# Designing an antibody against a DUF6948 domain-containing protein

The target is a DUF6948 domain-containing protein from Pseudomonadota: MVGSKVIVRTYSAGVWFGTLYAKDGEEVILQSARRMWRWWAAESISLSAVAIHGIRCDKSEICEEVGKVWMKAIEIIPCAPASVNSIEGAENAKAK

The starting antibody Fv, with heavy (HC) and light (LC) chains each numbered sequentially: VH: EVQLVESGGGLVQPGGSLRLSCAASGYTSRISFINWVRQAPGKGLEWMGWILPGNGDTIYADSVKGRFTFSLDTSKSTAYLQMNSLRAEDTAVYYCARQLGIDALDYWGQGTLVTVSS VL: DIQMTQSPSSLSASVGDRVTITCKASQNVYNNLAWYQQKPGKAPKALIYSASSLQSGVPYRFSGSGSGTDFTLTISSLQPEDFATYYCQQNDDTPYTFGQGTKVEIK

Predicted starting complex, target first:
Amino acid sequence: MVGSKVIVRTYSAGVWFGTLYAKDGEEVILQSARRMWRWWAAESISLSAVAIHGIRCDKSEICEEVGKVWMKAIEIIPCAPASVNSIEGAENAKAK
Amino acid sequence: EVQLVESGGGLVQPGGSLRLSCAASGYTSRISFINWVRQAPGKGLEWMGWILPGNGDTIYADSVKGRFTFSLDTSKSTAYLQMNSLRAEDTAVYYCARQLGIDALDYWGQGTLVTVSS
Amino acid sequence: DIQMTQSPSSLSASVGDRVTITCKASQNVYNNLAWYQQKPGKAPKALIYSASSLQSGVPYRFSGSGSGTDFTLTISSLQPEDFATYYCQQNDDTPYTFGQGTKVEIK
């Protein structure tokens, strides 16, 4: 799982997409990470479906990439290639 | 307080082996890494890799991959650097240093000198 | 590998001078940049982490700035104890490469 693209749900720090750089218990460090401020599954309505099928970019708000971020994870979901392509292709969310 | 102490340096012939120790004291509540950094005499700093004490995961710089191995003895709070097939260019002061999360190397040991010479 | 290039390689300055040292990364490292001070015969000491965050116990005359590929360490008023070699290091992607160092000499 380390080295793969994952989605991480946190208790109070949102939902993140990135490369799992390191993991120690509940603590994770993601590399090339983007916060998914709002995620709209391409198919179905769950975060696990986002990991399989990706997002609707026109309905989702994916934040600008950071190099690394530390967080406490409550779940870590490996992403399928279609999901990775979908999320990486999303434009940065704009302030309104 | 966090403290790191290296030991095990000395004189060794080319092709030889040597094991360095990094005794760590002080517990942290955040994910942390033990990094190995070396400095050849009169030269700059070279990052060699890290080990994650929580699970033993490692990353090595290409310059040492295959010849050097990081390991842990968690019962002694000690990290080890096993160096094999030593060469003259491995002559350096060897440091262990702590990295807390994604921060800088905030605590360093005093260093231990390894000299590889006929 | 990410190459880190410091400028200048050495400098000589007087007590009280403002000193700047630059560090350029060969690719985007975001804010994952640290600065270290090393005095002869001693281990390096962290000064700055995350490009601009001052390490605890480091005098306020030290500051870091920049993001992406271009970074600067500034000493606002050079003191005699600042005679040392300074290194930048990126910790965005392994190997965590250091710059070649900048030797600061005090007149």
């Amino acid at each position: 799982m380390v080295g793969s693209k994952v989605i991480v749900r946190t208790y109070s720090a949102g939902v993140w997409f990135g490369t799992l750089y390191a993991k120690d218990g509940e603590e994770v460090i993601l590399q090339s990470a983007r916060r998914m401020w709002r995620w709209w599954a391409a198919e179905s309505i769950s975060l696990s479906a986002v990991a399989i099928h990706g997002i609707r970019c026109d309905k989702s708000e994916i934040c600008e990439e950071v190099g690394k971020v530390w967080m406490k994870a409550i779940e870590i979901i490996p992403c399928a290639p279609a999901s990775v392509n979908s999320i990486e292709g999303a434009e940065n969310a704009k302030a309104k | 307080e966090v403290q790191l102490v290296e030991s095990g340096g000395g004189l060794v012939q080319p092709g030889g082996s040597l094991r360095l120790s990094c005794a760590a004291s002080g517990y942290t509540s955040r994910i942390s890494f033990i990094n190995w950094v070396r400095q050849a005499p009169g030269k700059g700093l070279e990052w060699m890799g890290w080990i994650l004490p929580g699970n033993g995961d490692t990353i090595y710089a290409d310059s040492v991959k295959g010849r050097f191995t990081f390991s842990l003895d968690t019962s002694k709070s000690t990290a080890y650097l096993q160096m094999n097939s030593l060469r003259a260019e491995d002559t350096a002061v060897y440091y262990c240093a702590r990295q807390l999360g994604i921060d800088a190397l905030d605590y360093w040991g005093q260093g231990t000198l390894v000299t590889v010479s006929s | 590998d990410i190459q880190m290039t410091q400028s200048p390689s050495s400098l000589s300055a007087s007590v009280g001078d403002r000193v700047t040292i630059t560090c350029k990364a060969s690719q985007n490292v975001y804010n994952n940049l640290a600065w270290y001070q090393q005095k002869p015969g001693k281990a390096p000491k962290a000064l700055i982490y995350s490009a601009s965050s001052l390490q605890s116990g480091v005098p306020y005359r030290f500051s870091g700035s920049g993001s992406g590929t271009d970074f600067t360490l500034t000493i606002s008023s050079l003191q005699p104890e600042d005679f040392a070699t300074y290194y930048c290091q990126q910790n965005d992607d392994t190997p965590y490469t250091f710059g070649q160092g900048t030797k600061v000499e005090i007149k």

All structures and outcomes here are computed rather than measured, reflecting how a structure prediction model rates each candidate's interface.

## The LC loops and CDR-H1

Q: What does LC p.Tyr30Ser do in CDR-L1?

A: It scores far below the starting design. The tyrosine hydrogen-bonds to target Glu65 and lies against target Val66 and Gly67, whereas with serine the antibody cannot be placed reliably. Serine keeps a hydroxyl but probably lacks the reach and surface to cover this loop.

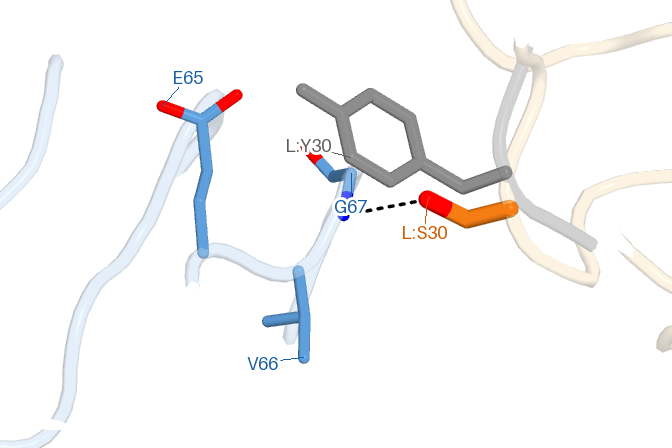
LC p.Tyr30Ser, with the old side chain in gray, the new one in orange and target Glu65, Val66 and Gly67 in blue. Dashes in these pictures mark polar contacts in a single prediction; the discussion ignores those that don't recur across predictions.

Q: How does LC p.Asn91Tyr fare in CDR-L3?

A: The modelled interface improves, and this becomes the working design. Either residue bonds to target Lys68 through its backbone, so the benefit seems indirect: HC Ile102 now meets target Val69, and the LC Asp92 backbone gains a hydrogen bond to target Lys68.

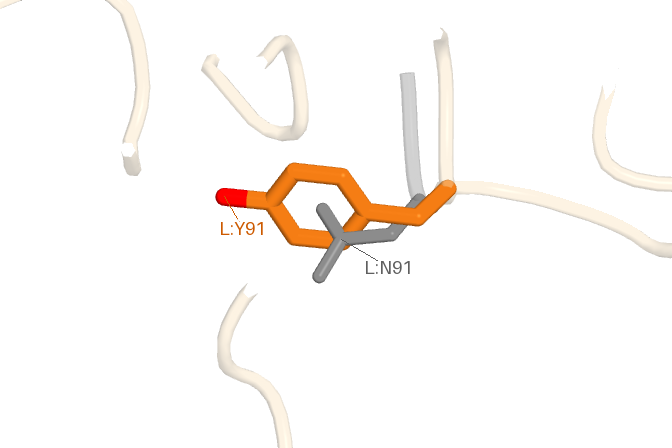
LC p.Asn91Tyr, with no target residue near enough to draw.

Q: What about LC p.Asp92Pro, next door?

A: It is predicted to be highly deleterious, leaving no dependable binding arrangement. The aspartate's backbone hydrogen-bonds to target Gln31 and Lys68. Proline restricts backbone angles and has no amide hydrogen, so it may disrupt the geometry those bonds need.

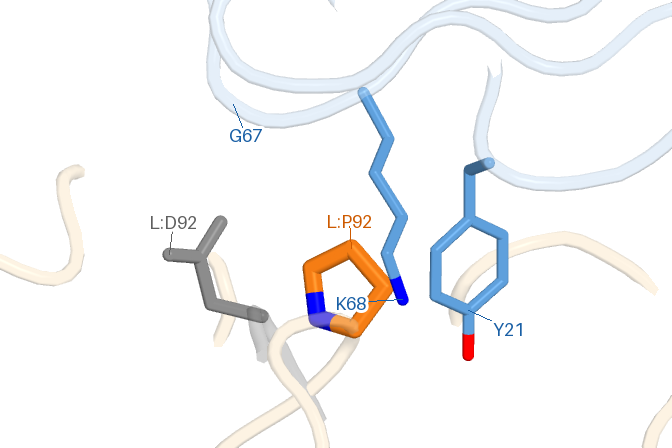
LC p.Asp92Pro laid onto the earlier design's pose, with target Tyr21, Gly67 and Lys68.

Q: What follows from HC p.Ile31Tyr in CDR-H1?

A: The candidate scores far below the working design. Isoleucine nestles among target Ala22, Asp24, Glu27 and Ile29, its backbone bonded to that glutamate. With tyrosine the model finds no convincing complex, suggesting that the long ring fits this site poorly.

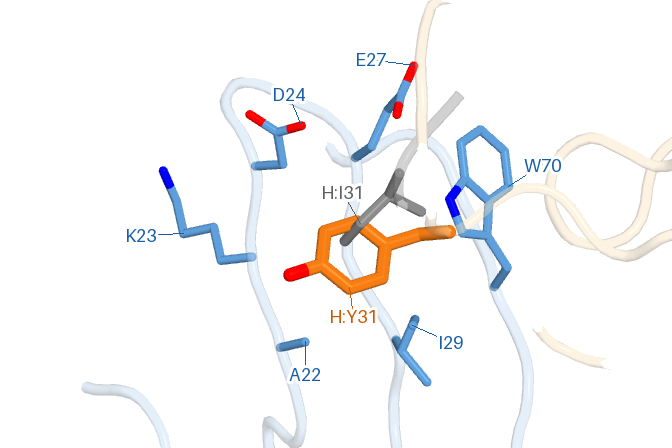
HC p.Ile31Tyr among target Ala22, Asp24, Glu27, Ile29 and Trp70.

Q: How do LC p.Tyr30Pro and LC p.Asp92Ser perform together?

A: The modelled interface deteriorates sharply. LC Ser92 keeps the backbone bonds, but LC Pro30 only grazes target Gly67 and leaves target Glu65 and Val66. LC Thr94 also parts from target Tyr21, and LC Tyr96 loses its bond to target Lys68. Removing LC Tyr30 is the likelier cause, given the earlier serine there.

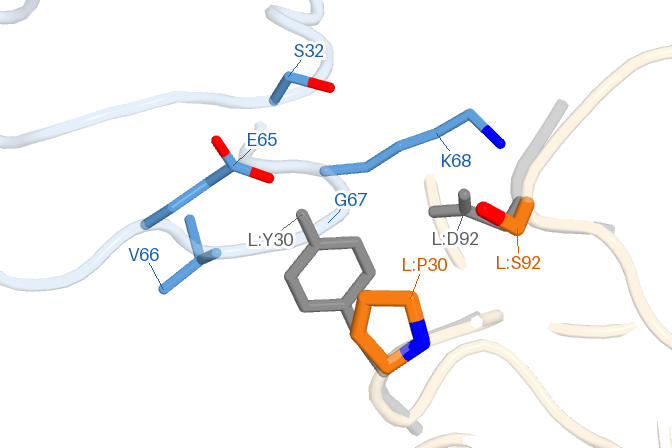
LC p.Tyr30Pro and LC p.Asp92Ser beside target Ser32 and Glu65 through Lys68.

## The HC loops and CDR-L1

Q: What does HC p.Gly101Arg do in CDR-H3?

A: It is predicted to be beneficial and is carried forward. Glycine merely brushes target Ile29, while arginine forms a salt bridge with target Glu27 and rests against target Trp70. A long, positive side chain plausibly suits an acid lying beside an aromatic ring.

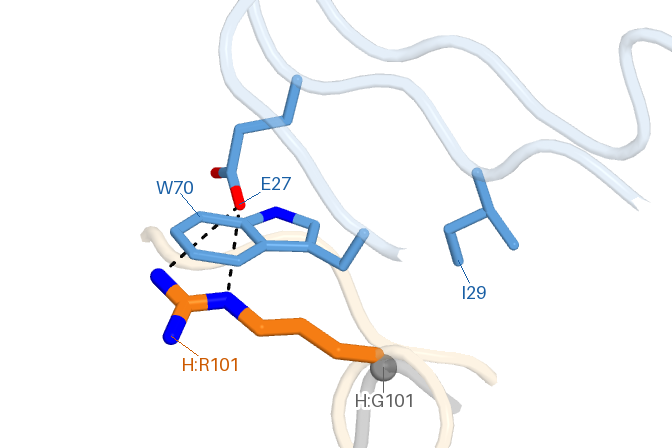
HC p.Gly101Arg with target Glu27, Ile29 and Trp70.

Q: And HC p.Asn55Glu in CDR-H2?

A: This candidate scores below the working design. A hydrogen bond to the backbone of target Lys23 gives way to a salt bridge with its side chain, and HC Ile31 loses its backbone bond to target Glu27. The new charge pair apparently does not repay those losses.

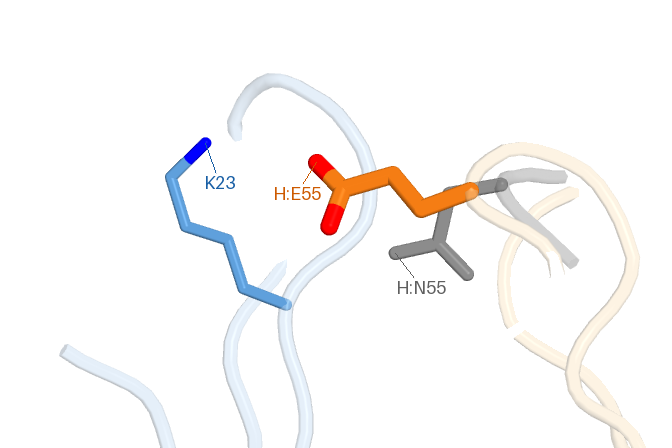
HC p.Asn55Glu next to target Lys23.

Q: What happens with HC p.Arg101Lys?

A: The change is predicted to be neutral, and arginine stays. Lysine still lies against target Trp70 but lacks the salt bridge to target Glu27. That suggests the ring contact, perhaps helped by positive charge, matters more than the bridge itself.

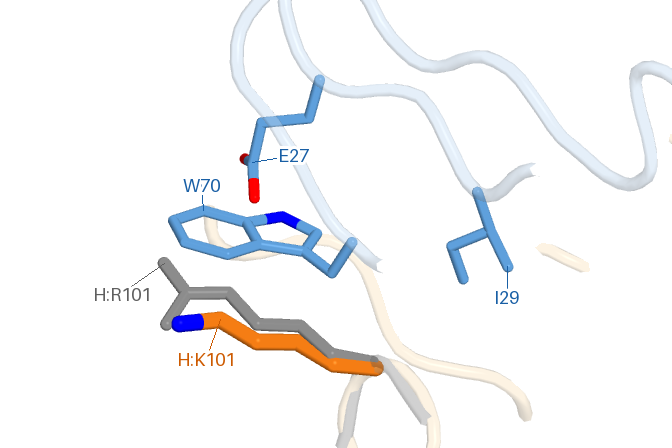
HC p.Arg101Lys with target Glu27, Ile29 and Trp70.

Q: What comes of combining HC p.Phe33Tyr, HC p.Arg101Tyr and LC p.Asn32Asp?

A: The trio is predicted to be very harmful, and its placement is uncertain. Beforehand, HC Phe33 covers target Ala22 and Ile29, HC Arg101 engages target Glu27 and Trp70, and LC Asn32 skims target Gly67 and Lys68. A hydroxyl on a nonpolar patch or the lost positive charge could be responsible, but the effects cannot be separated.

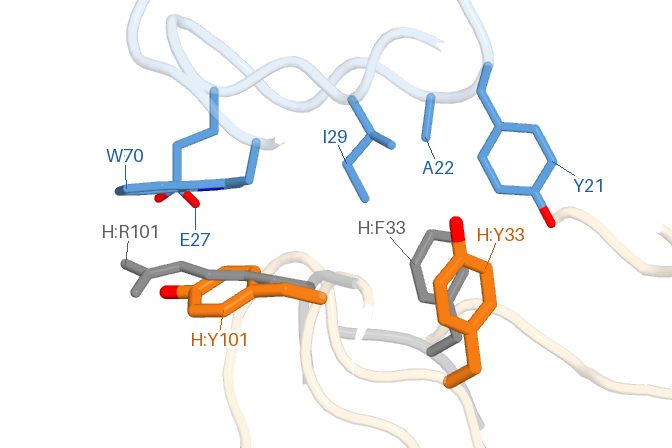
HC p.Arg101Tyr and HC p.Phe33Tyr with target Tyr21, Ala22, Glu27, Ile29 and Trp70.

## CDR-L3 and CDR-H2

Q: How does a candidate with LC p.Tyr91Met, LC p.Asp92Asn and LC p.Asp93Glu fare?

A: It scores far below the working design. LC positions 91 and 92 keep their backbone bonds to target Lys68 and Gln31, respectively, but the longer LC Glu93 loses the aspartate's hydrogen bond to target Gln31. That modest difference does not readily explain so large a drop.

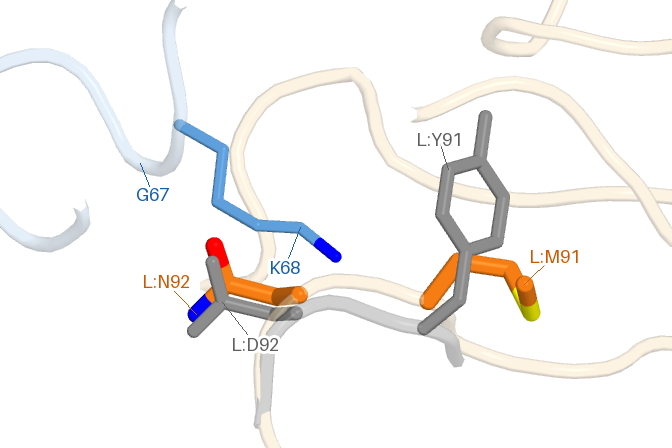
LC p.Asp92Asn and LC p.Tyr91Met near target Gly67 and Lys68.

Q: What does LC p.Asp93Thr do alone?

A: It scores about level with the working design and is not adopted. Threonine hydrogen-bonds to target Gln31, as aspartate does, so a negative charge seems unnecessary opposite this uncharged amide.

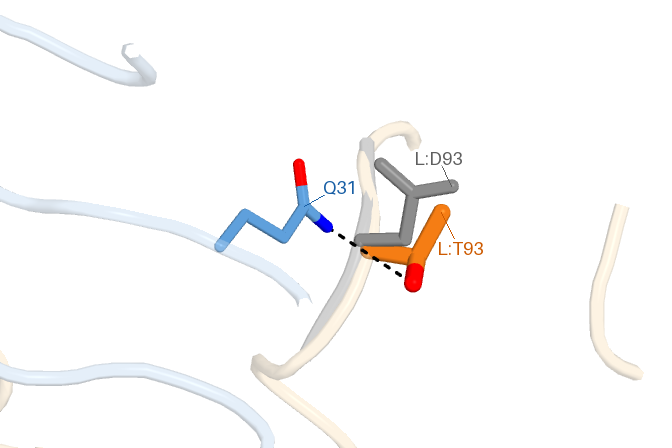
LC p.Asp93Thr facing target Gln31.

Q: What about HC p.Leu52Asp with LC p.Tyr96Lys?

A: The pair is predicted to be strongly deleterious, yielding no trustworthy complex. HC Leu52 only skirts target Ala22, Lys23 and Asp24, while LC Tyr96 hydrogen-bonds to target Tyr21 and Lys68. Either replacement might bring like charges together: aspartate near target Asp24, or lysine near target Lys68.

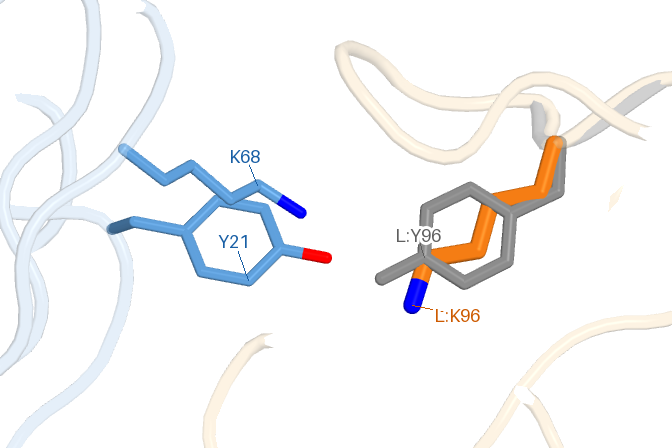
LC p.Tyr96Lys laid onto the earlier design's pose, with target Tyr21 and Lys68.

Q: How do HC p.Pro53Leu and LC p.Asp92Asn perform together?

A: They score above the working design, and both are kept. Neither residue at HC position 53 has a lasting target contact, and LC Asn92 retains the backbone bond to target Gln31. The contacts leave this gain unexplained.

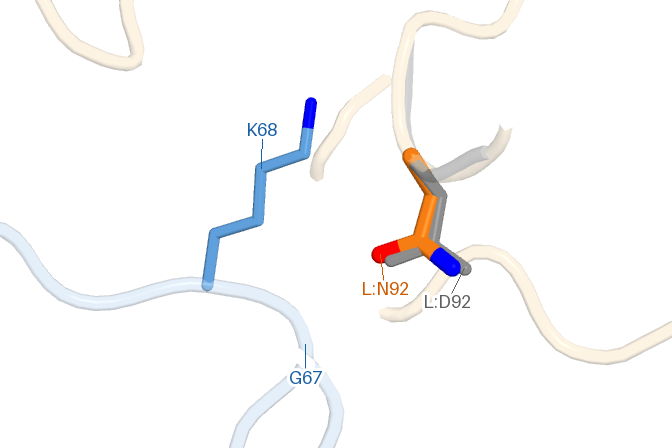
LC p.Asp92Asn near target Gly67 and Lys68.

## Around target Tyr21, Asp24 and Lys68

Q: What results from HC p.Gln99Glu, LC p.Asn32Pro and LC p.Thr94Asn?

A: Together they are predicted to be helpful, and all join the working design. HC Glu99 comes just within reach of target Lys68, LC Pro32 turns a glancing contact with that lysine into close packing, and LC Asn94 hydrogen-bonds to target Tyr21 where threonine leans on it. HC Ile102 trades target Val69 for Trp70, and LC Asn92 meets target Gly67. Hydrogen bonds from HC Asn55 to target Lys23 and from LC Asp93 to target Gln31 disappear. A closer fit around target Lys68 may contribute, though no single change can be credited.

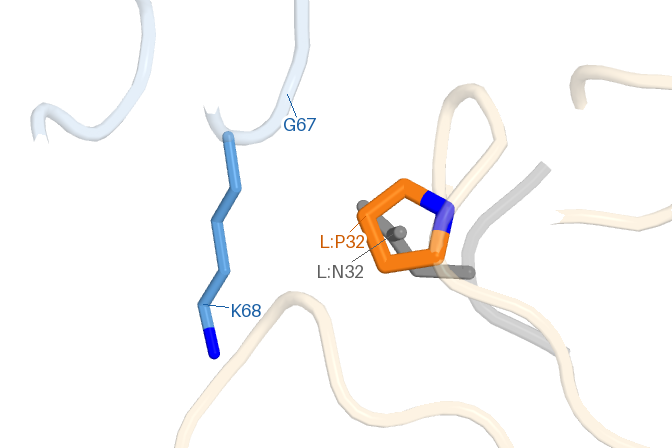
LC p.Asn32Pro beside target Gly67 and Lys68.

Q: What happens with HC p.Ser29Tyr, HC p.Ile31His and LC p.Asn94Phe?

A: The modelled interface deteriorates greatly. HC Tyr29 loses serine's faint contacts. HC His31 hydrogen-bonds to target Glu27 but gives up isoleucine's packing with target Ala22, Lys23 and Ile29. LC Phe94 touches target Tyr21 without a hydrogen bond, and LC Pro32 replaces LC Asn92 against target Gly67. The reduced nonpolar cover and the missing bond are both plausible causes.

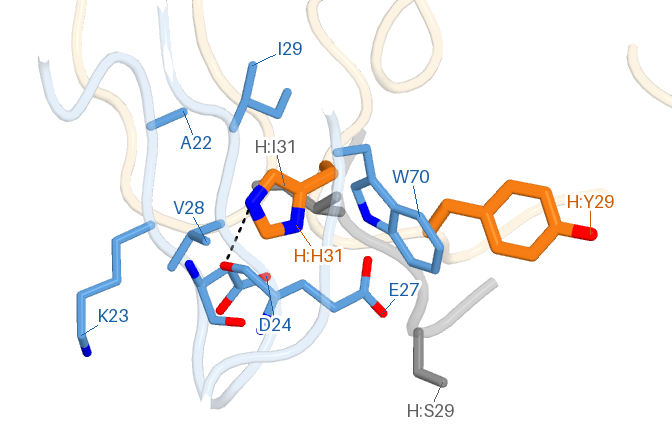
HC p.Ile31His and HC p.Ser29Tyr with target Ala22, Lys23, Asp24, Glu27 and Ile29.

Q: And HC p.Gly54Leu with LC p.Asp93Leu?

A: This pairing is predicted to be harmful. HC Leu54 presses against target Asp24, which glycine hardly reaches, while LC position 93 remains marginal to target Gln31. HC Arg30 gains a salt bridge to target Asp24, and HC Ile102 regains target Val69. However, HC Phe33 leaves target Ala22 and Ile29, and HC Ile31 loses its backbone bond to target Glu27, which probably outweighs the additions.

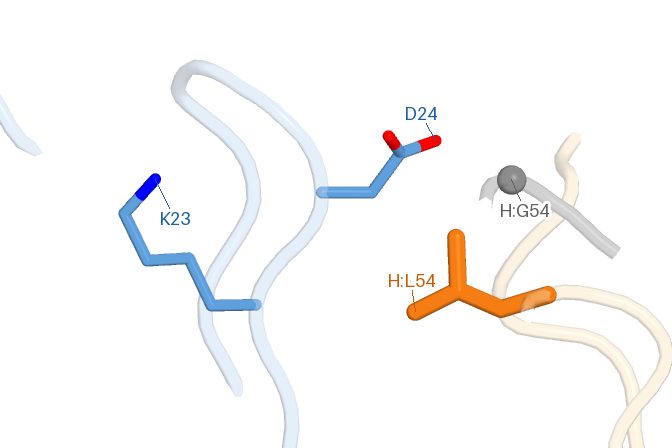
HC p.Gly54Leu near target Lys23 and Asp24.

Q: What does the reversion LC p.Asn92Asp do?

A: It scores far below the working design. The backbone bond to target Gln31 survives, but this residue no longer lies against target Gly67. LC Asn31 and LC Pro32 gain contacts around that glycine, while LC Tyr30 loses its bond to target Glu65, HC Ile31 its bond to target Glu27, and HC Ile102 its contact with target Trp70. In this setting, a neutral amide seems to seat the antibody better than a similarly sized acid.

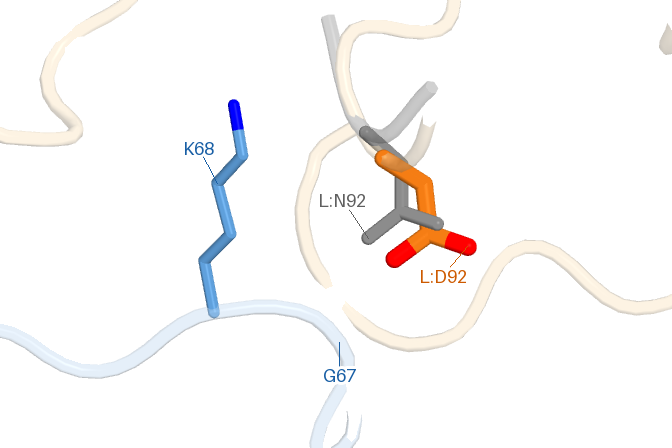
LC p.Asn92Asp near target Gly67 and Lys68.

Q: How do HC p.Ile31Phe, HC p.Ile102Val and LC p.Asn92His fare?

A: The modelled interface deteriorates. HC Phe31 extends isoleucine's contacts to target Val28 and Trp70, while the shorter HC Val102 loses that tryptophan. LC His92 adds contact with target Ser32 and a bond to the backbone of target Gly67, and the HC Asn55 and LC Asp93 hydrogen bonds return. These mostly richer contacts do not explain the decline, though the rings may cause crowding.

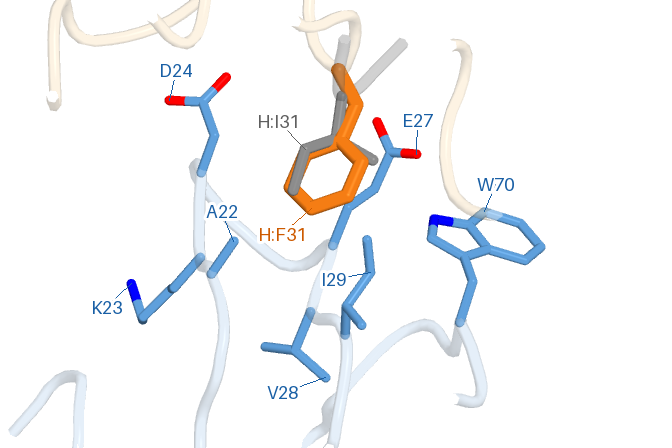
HC p.Ile31Phe among target Ala22, Asp24, Glu27, Val28, Ile29 and Trp70.

## The whole interface

The best design overall scores far above the start. It carries HC p.Pro53Leu, p.Gln99Glu and p.Gly101Arg, with LC p.Asn32Pro, p.Asn91Tyr, p.Asp92Asn and p.Thr94Asn.

Its sequence is: VH: EVQLVESGGGLVQPGGSLRLSCAASGYTSRISFINWVRQAPGKGLEWMGWILLGNGDTIYADSVKGRFTFSLDTSKSTAYLQMNSLRAEDTAVYYCARELRIDALDYWGQGTLVTVSS VL: DIQMTQSPSSLSASVGDRVTITCKASQNVYNPLAWYQQKPGKAPKALIYSASSLQSGVPYRFSGSGSGTDFTLTISSLQPEDFATYYCQQYNDNPYTFGQGTKVEIK

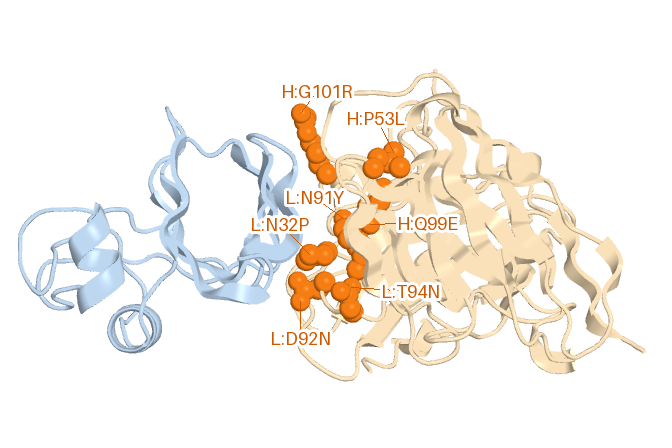
The final complex, with the target pale blue, the antibody pale orange and side chains that differ from the start as orange spheres.

On the HC side, the predictions favor nonpolar cover for target Ala22 and Ile29, supplied by HC Ile31 and Phe33, with HC Ile102 spanning target Ile29, Lys68 and Trp70. HC position 101 suits a long, positive side chain, arginine or lysine, against target Trp70.

On the LC side, they favor tyrosine at position 30 along target Glu65 to Gly67, tyrosine at 91 and neutral asparagine at 92, with the latter two bonding through their backbones. LC position 93 tolerates threonine. Target Tyr21 has hydrogen-bonding partners in HC Trp50, LC Asn94 and LC Tyr96, and target Lys68 meets LC Pro32 and LC Tyr96, although none of these partners is tested alone.

The predictions argue against shrinking LC Tyr30, placing rings at HC position 31, glutamate at HC position 55, or proline or aspartate at LC position 92. They also discourage new salt bridges that come at the expense of the contacts made by HC Ile31 and Phe33.